Minibinder design against an N-acetylmuramoyl-L-alanine amidase domain-containing protein

Target sequence: MKRIIIHWTAGTNQPNAHEKECYHFLIDSLGKVHNGIHKVEDNENCNDGSYAAHTGGGNTGSIGISMCGMAGFSSSKNVGKYPLTKVQCERCFKLIAELSKKYNILITPQTVMTHYEFGKAHPNATSAGKPDITFLPPFSYLSPNEIGSFIRNKAKWYLDK

Starting binder: GAVSREELEEQAFDLFHRVNFADNRRRAARGLPTATPDYNDPAAVERFLDRMVREGRVDPELARLVLRVNRGESLTPDERRALLAAN

Modelled complex:
């Protein structure tokens, strides 16, 4: 595996069956990690159709982590009924560090990124224009362009502890 | 309730990056280079926070508390409350 891509489900506080098909790991609002249906290794080869389909144009080689929440999000002023929680975000940062270590994935902008960052780097892919992660409610002082760097710095901090 | 060491460490990390990203925005607006010190390098963190104190961008006592937590040092109960309330 070569990449970790960070998402939100655009759903409620808990994973549903469809979301479990799309991501390798899902983190609920209480910070509990749930396994998706597909194993991480299923995304080594996406040609057989048995893989977690989390990032259009980027599924091959990519681990998908999703934080459950953000249904109804339209802006920082209208986040909907299911905002991401502090404990959930911190658990996600820890999980990135754990997976970075397990799969020997360096923490760089090219190897650990949000779906939003992937879409910006691949404007011709179906991931272009995806809004996860453009806002972190527990860290509301971050602009969209700062979130990827914050996530990577937090994951590096947990990795080196 | 009692505040865990982990909560203090998270708060110190978050405050450091809040200060750093605000400084980076100001520097970028002036066409100056931006950088984020390695948070796992206490000397780099201290140099950055000392500059922010000199520039009047962060409270000197708050900077001291962040540095103590970054170095693995203990805080008094009053210091813990001050650090957690600084958000």
């Amino acid at each position: 595996m070569k990449r970790i891509i960070i998402h939100w489900t655009a759903g409620t506080n808990q994973p549903n069956a469809h979301e479990k098909e799309c991501y390798h790991f899902l983190i609920d609002s209480l910070g509990k990690v749930h396994n998706g249906i597909h194993k991480v290794e299923d995304n080594e080869n996406c040609n057989d159709g048995s893989y977690a389909a989390h990032t259009g144009g980027g599924n091959t080689g990519s681990i998908g982590i999703s934080m459950c929440g953000m249904a109804g999000f339209s802006s920082s002023k209208n986040v909907g009924k299911y905002p991401l929680t502090k404990v959930q975000c911190e658990r996600c940062f820890k999980l990135i560090a754990e997976l970075s270590k397990k799969y020997n994935i360096l923490i760089t902008p090219q190897t650990v990124m949000t779906h939003y960052e992937f879409g910006k780097a691949h404007p011709n892919a179906t991931s272009a224009g995806k809004p996860d992660i453009t806002f972190l409610p527990p860290f509301s002082y971050l602009s969209p362009n700062e979130i990827g760097s914050f996530i990577r710095n937090k994951a590096k901090w947990y990795l080196d502890k | 309730g009692a505040v865990s060491r982990e909560e203090l460490e998270e708060q110190a990390f978050d405050l450091f990056h809040r200060v750093n990203f605000a400084d980076n925005r100001r520097r970028a607006a002036r066409g100056l280079p931006t950088a984020t010190p390695d948070y796992n390098d206490p000397a780099a963190v201290e140099r950055f926070l000392d500059r922010m104190v000199r520039e009047g961008r962060v409270d000197p006592e708050l900077a001291r508390l962040v540095l103590r937590v970054n170095r693995g040092e203990s805080l008094t109960p009053d210091e813990r409350r001050a650090l957690l309330a600084a958000n």

All structures and binding effects here were predicted from computer models of the interface, and none was measured.

Candidate 1. D14N + G72Q changed the binder's first helix and one of its loops. D14 had formed a salt bridge with target K154, packed against F139 and made a backbone hydrogen bond to Y141, while lying near the like-charged E90. G72 had no lasting target contact. Introduced into the starting binder, the pair was a large setback for predicted binding. N14 kept the F139 and Y141 contacts and hydrogen-bonded to K154, and Q72 stayed off the interface. The lost salt bridge or the replacement of a flexible loop glycine could have been responsible, but the two could not be separated.

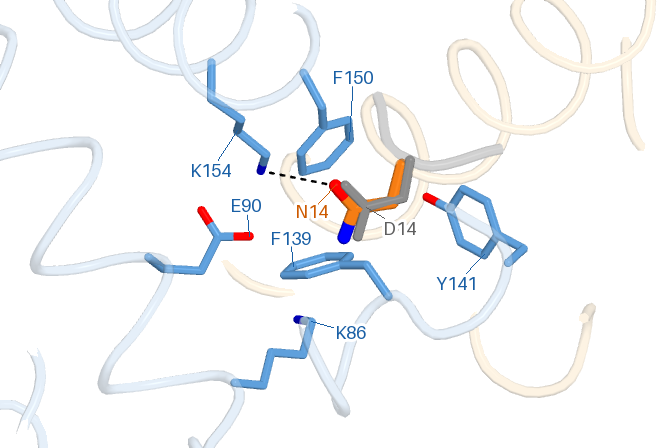
D14N beside target K86, E90, F139, Y141, F150 and K154, with the old side chain gray, the new one orange and target residues blue. These views use one predicted model apiece and draw its polar contacts as dashes; a bond that most other predictions lack is treated as absent in the text.

Candidate 2. H17K + R25K placed two lysines in the first helix. H17 had rested on target F150, and R25 had paired with E146 while hydrogen-bonding to the Y141 backbone. Under these edits, predicted affinity moved sharply downward. No reliable bound arrangement emerged. A charge beside F150 and K154 may have been unwelcome, or lysine may have failed to reproduce arginine's two-way contact.

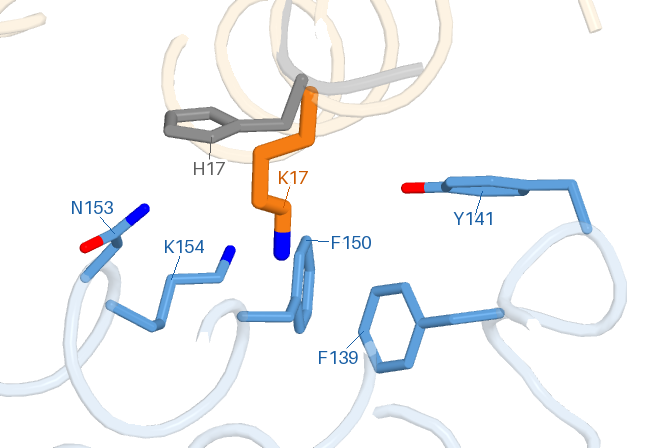
H17K overlaid on the parent's pose, with target F139, Y141, F150, N153 and K154.

Candidate 3. E9S + F13Y altered two binder residues that lay against target W157. E9 had also formed a salt bridge with K161, and F13 had also touched F150, N153 and K154. For this binder, the combination greatly hindered modelled binding. S9 kept only W157. Y13 gained hydrogen bonds to the N153 and K154 backbone but left F150, and binder D14 lost its bond to Y141. Removing the acid was a plausible cause, though this pair did not isolate it.

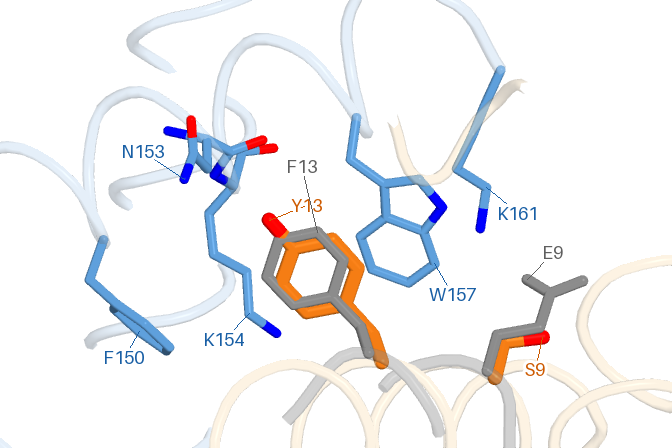
F13Y and E9S with target F150, N153, K154, W157 and K161.

Candidate 4. E6M + R18M replaced E6, which had formed a salt bridge with target K94, and R18, which had leaned on Y141. Were the binder to take on both, the expected result would be essentially no change in binding, so the parent sequence stood. M6 lay against K161, M18 kept Y141, and binder E10 lost its hydrogen bond to Y158. Neither charge appeared essential, although opposing effects could have cancelled.

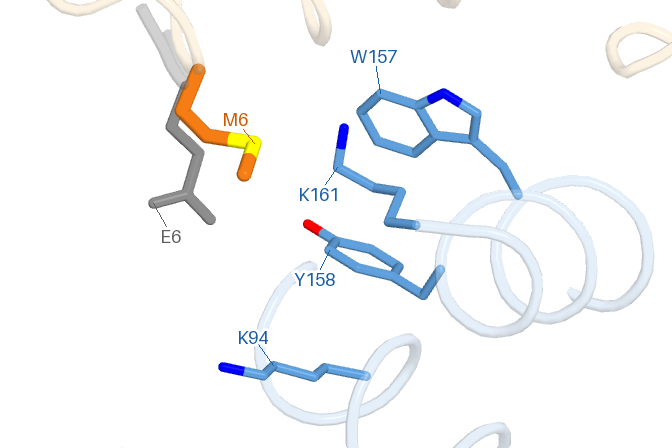
E6M with target K94, W157, Y158 and K161.

Candidate 5. R18Q alone changed the arginine that had packed against target Y141. The resulting binder was predicted to hold the target about as tightly as the parent sequence, and the edit was set aside. Q18 made the same contact, suggesting that the aromatic ring needed only a side chain long enough to lie against it.

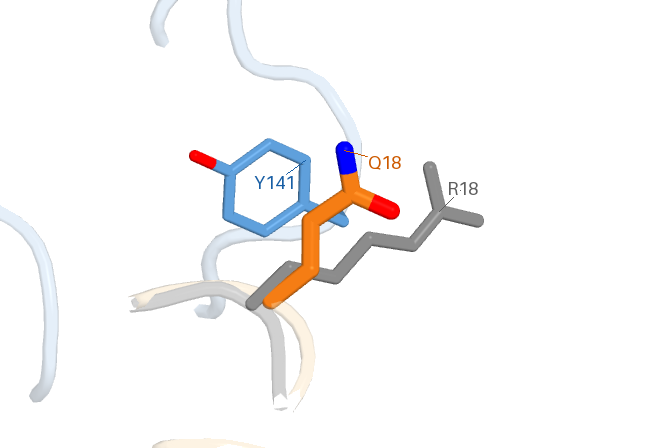
R18Q with target Y141.

Candidate 6. E9G + R25M edited both ends of the binding stretch. E9 had engaged target W157 and K161, and R25 had engaged E146 and the Y141 backbone. Introduced together, the edits were a severe setback for computed binding. The models gave no trustworthy placement of the binder. Glycine tends to destabilize helices and methionine cannot replace arginine's polar bonds, so either edit could have contributed.

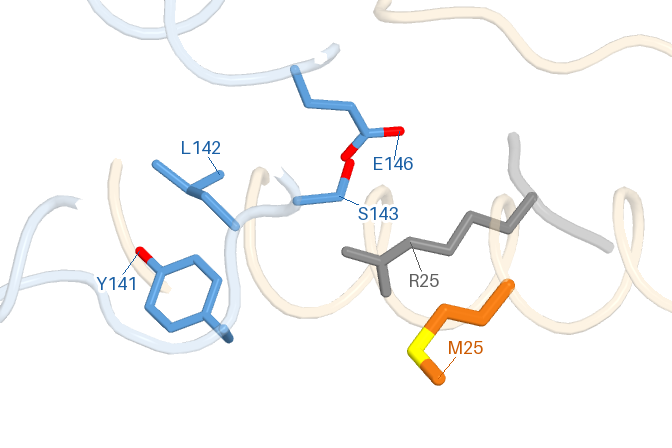
R25M with target Y141, L142, S143 and E146.

Candidate 7. E9S by itself replaced the glutamate that had touched target W157 and paired with K161. Under this edit, modelled affinity fell steeply. S9 still touched W157, but the salt bridge was gone. A negative charge near this lysine-rich part of the target probably mattered, and the edit was enough to account for the loss in candidate 3.

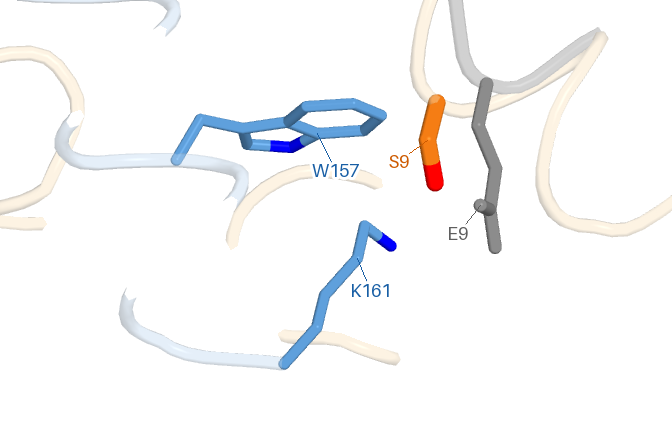
E9S with target W157 and K161.

Candidate 8. E10H + F13E changed the middle of the binding stretch. E10 had paired with target K86, hydrogen-bonded to Y158 and pressed against the like-charged E90. F13 had covered F150, N153, K154 and W157. For this binder, the pair was predicted to hinder binding greatly. The complex could not be modelled with confidence. Exchanging a broad aromatic surface for a charge was likely costly, but the edit at position 10 may have shared the blame.

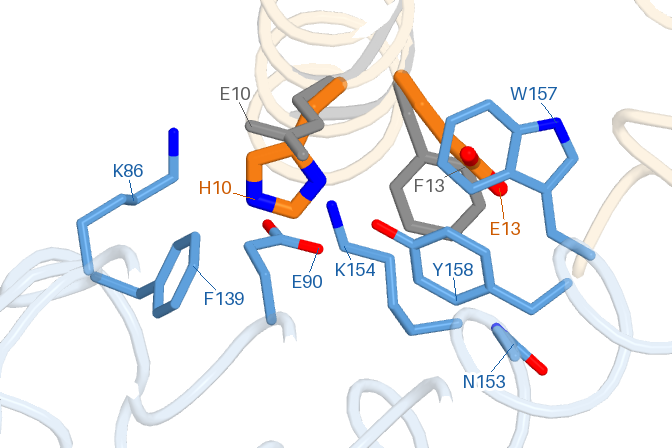
E10H and F13E overlaid on the parent's pose, with target K86, E90, F139, N153, K154, W157 and Y158.

Candidate 9. H17L + R18Q replaced neighbors that had touched target F150 and Y141, respectively. With both in place, the predicted result was an improvement in binding, and this became the parent sequence. L17 packed against F150, N153 and K154, while Q18 kept Y141. Elsewhere in the binder, F21 gained S149, F13 left F150, and D14 lost F139 and Y141. Since R18Q alone had been neutral, leucine was the likelier source of the gain, perhaps because it fitted between the F150 ring and the aliphatic part of K154.

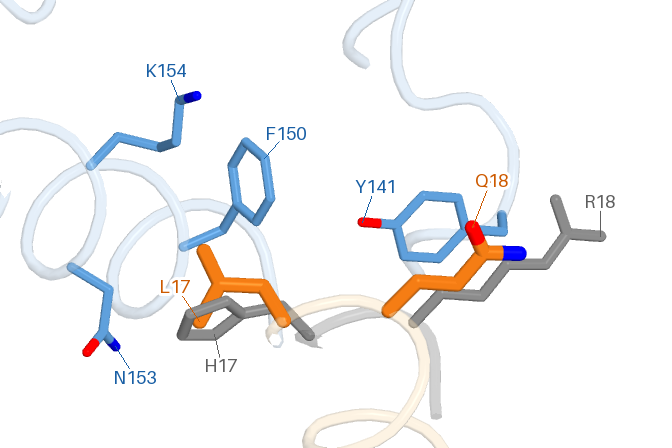
H17L and R18Q with target Y141, F150, N153 and K154.

Candidate 10. D14F replaced an aspartate that, in the new parent sequence, bridged target K86 and K154 and remained close to E90. This binder was predicted to hold the target far more loosely. No dependable pose was found. A bulky ring with no hydrogen-bonding groups probably suited this charged cluster poorly.

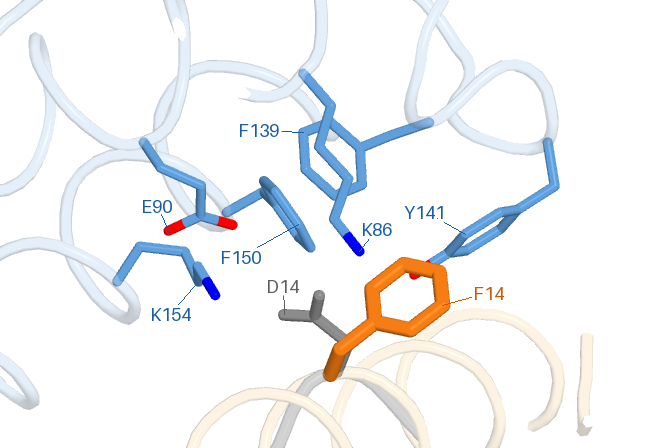
D14F with target K86, E90, F139, Y141, F150 and K154.

Candidate 11. E10D + D14E shortened one acid and lengthened another. E10 had packed against target E90 and W157 and hydrogen-bonded to Y158, while D14 had bridged K86 and K154. Introduced into the parent sequence, the swap was a setback for expected binding. D10 instead hydrogen-bonded to W157 and paired with K161. Binder E6 also gained a bridge to K161, and E9 lost its own. E14 kept both lysines and added F139, still near E90. The charges were unchanged, so side-chain reach seemed to matter at one or both positions.

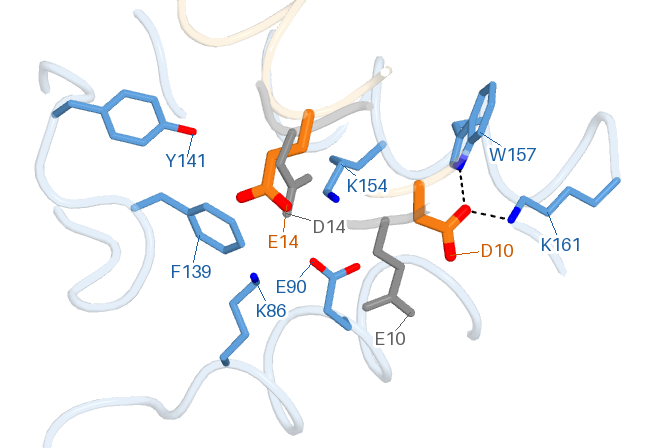
D14E and E10D with target K86, E90, F139, Y141, K154, W157 and K161.

Candidate 12. E9D shortened the acid that had contacted target W157 and K161. Under this edit, computed affinity hardly moved, and the parent sequence was retained. D9 kept W157 but made no salt bridge. Set beside the serine result, this suggested that negative charge here mattered more than a direct pairing with K161, although the parent sequences differed.

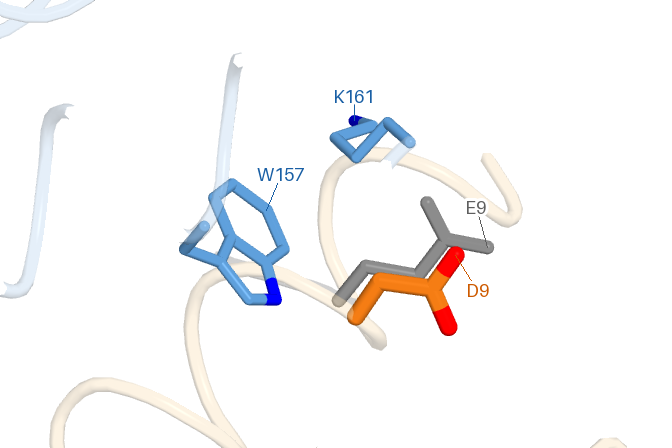
E9D with target W157 and K161.

Candidate 13. E10D + D14Q again changed E10, with its contacts to target E90, W157 and Y158, and D14, with its bridges to K86 and K154. For this binder, the edits badly hindered predicted binding. The models did not settle on a credible interface. The loss was larger than in candidate 11, which differed only at position 14, so a long side chain there may have been harder to accommodate without salt bridges to compensate.

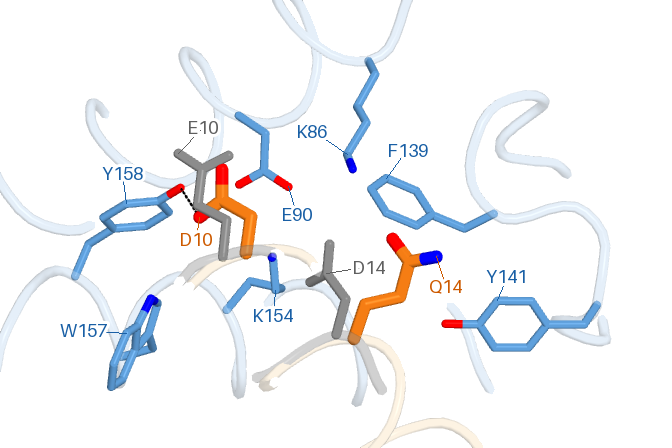
D14Q and E10D with target K86, E90, F139, Y141, K154, W157 and Y158.

Candidate 14. F13Y + D41S changed F13, now resting on target N153, K154 and W157, and D41, a loop residue with no persistent target contact. Adopting both was expected to bring little change in binding, and neither was carried forward. Y13 preserved the packing and added a hydrogen bond to the N153 backbone, while S41 remained uninvolved. The aromatic ring appeared to do the work, with no evident benefit from the hydroxyl.

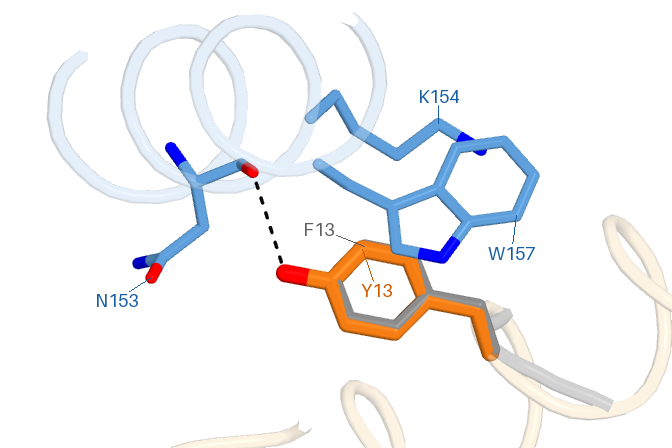
F13Y with target N153, K154 and W157.

Candidate 15. D14N, this time alone, replaced the aspartate lying between target K86, K154 and E90. This binder was predicted to hold the target more tightly and became the parent sequence. N14 hydrogen-bonded to E90 and K154 and packed against F139, and binder E10 added packing against Y158. The amide probably turned repulsion from E90 into a favorable contact without adding length. The contrast with candidate 1 could have reflected G72Q there or the presence of L17 and Q18 here.

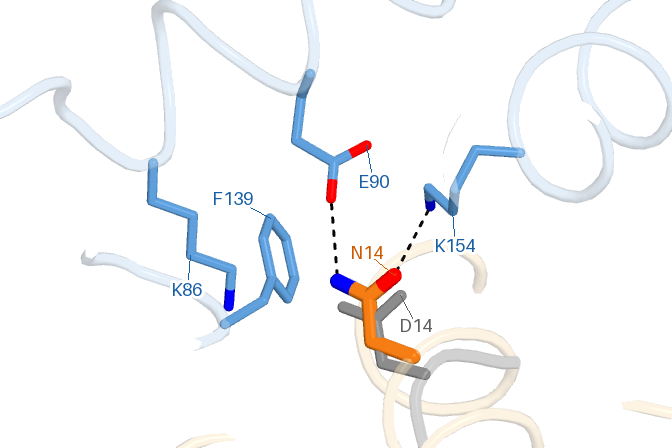
D14N with target K86, E90, F139 and K154.

Candidate 16. Y39M replaced a binder loop residue that had lain against target W157. Introduced into the parent sequence, it was a roughly neutral change for modelled binding and was not kept. M39 retained the contact, suggesting that a nonaromatic hydrophobic side chain served about equally well.

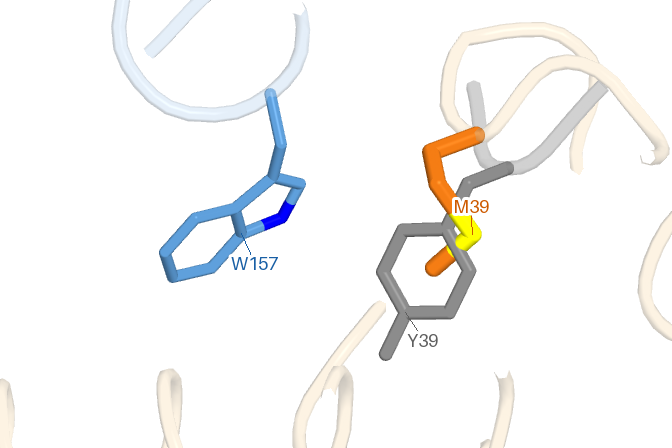
Y39M with target W157.

The best design was candidate 15, carrying D14N + H17L + R18Q. Its interface was modelled with confidence, and its predicted binding was far better than that of the starting binder.

Final binder: GAVSREELEEQAFNLFLQVNFADNRRRAARGLPTATPDYNDPAAVERFLDRMVREGRVDPELARLVLRVNRGESLTPDERRALLAAN

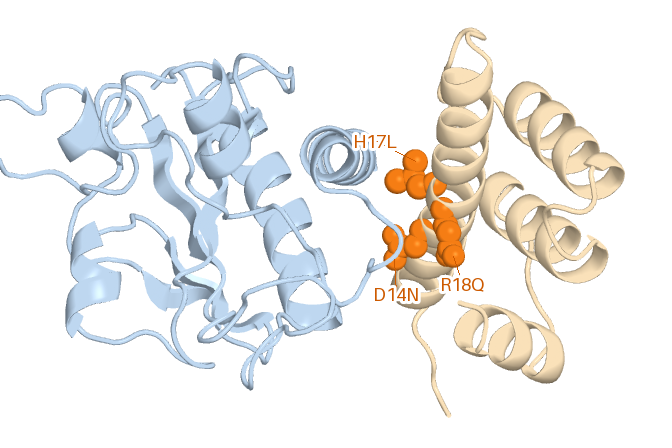
The final complex, with the target pale blue, the binder pale orange and side chains that differ from the start as orange spheres.

The predictions favored a binder helix presenting nonpolar side chains to the target helix that carries F150, N153, K154 and W157. That meant an aromatic ring at binder position 13 and leucine at 17, with the unvaried F21 covering target L142, E146, S149 and F150. Around this core, they favored an acid at position 9 near K161, glutamate at 10 reaching Y158, and a short amide at 14 between E90 and K154, at least alongside L17 and Q18. Binder Q11, also unvaried, hydrogen-bonded to K86. Arginine at 25, holding E146 and the Y141 backbone, looked worth keeping, though it was only replaced in pairs of edits. Binder positions 6, 18, 39 and 41 appeared tolerant of the substitutions tried.

The predictions argued most directly against serine at 9 and a bulky ring at 14. They also counseled against charge at 13 or 17, a shorter acid at 10 and longer side chains at 14, although those edits were seen only in combination.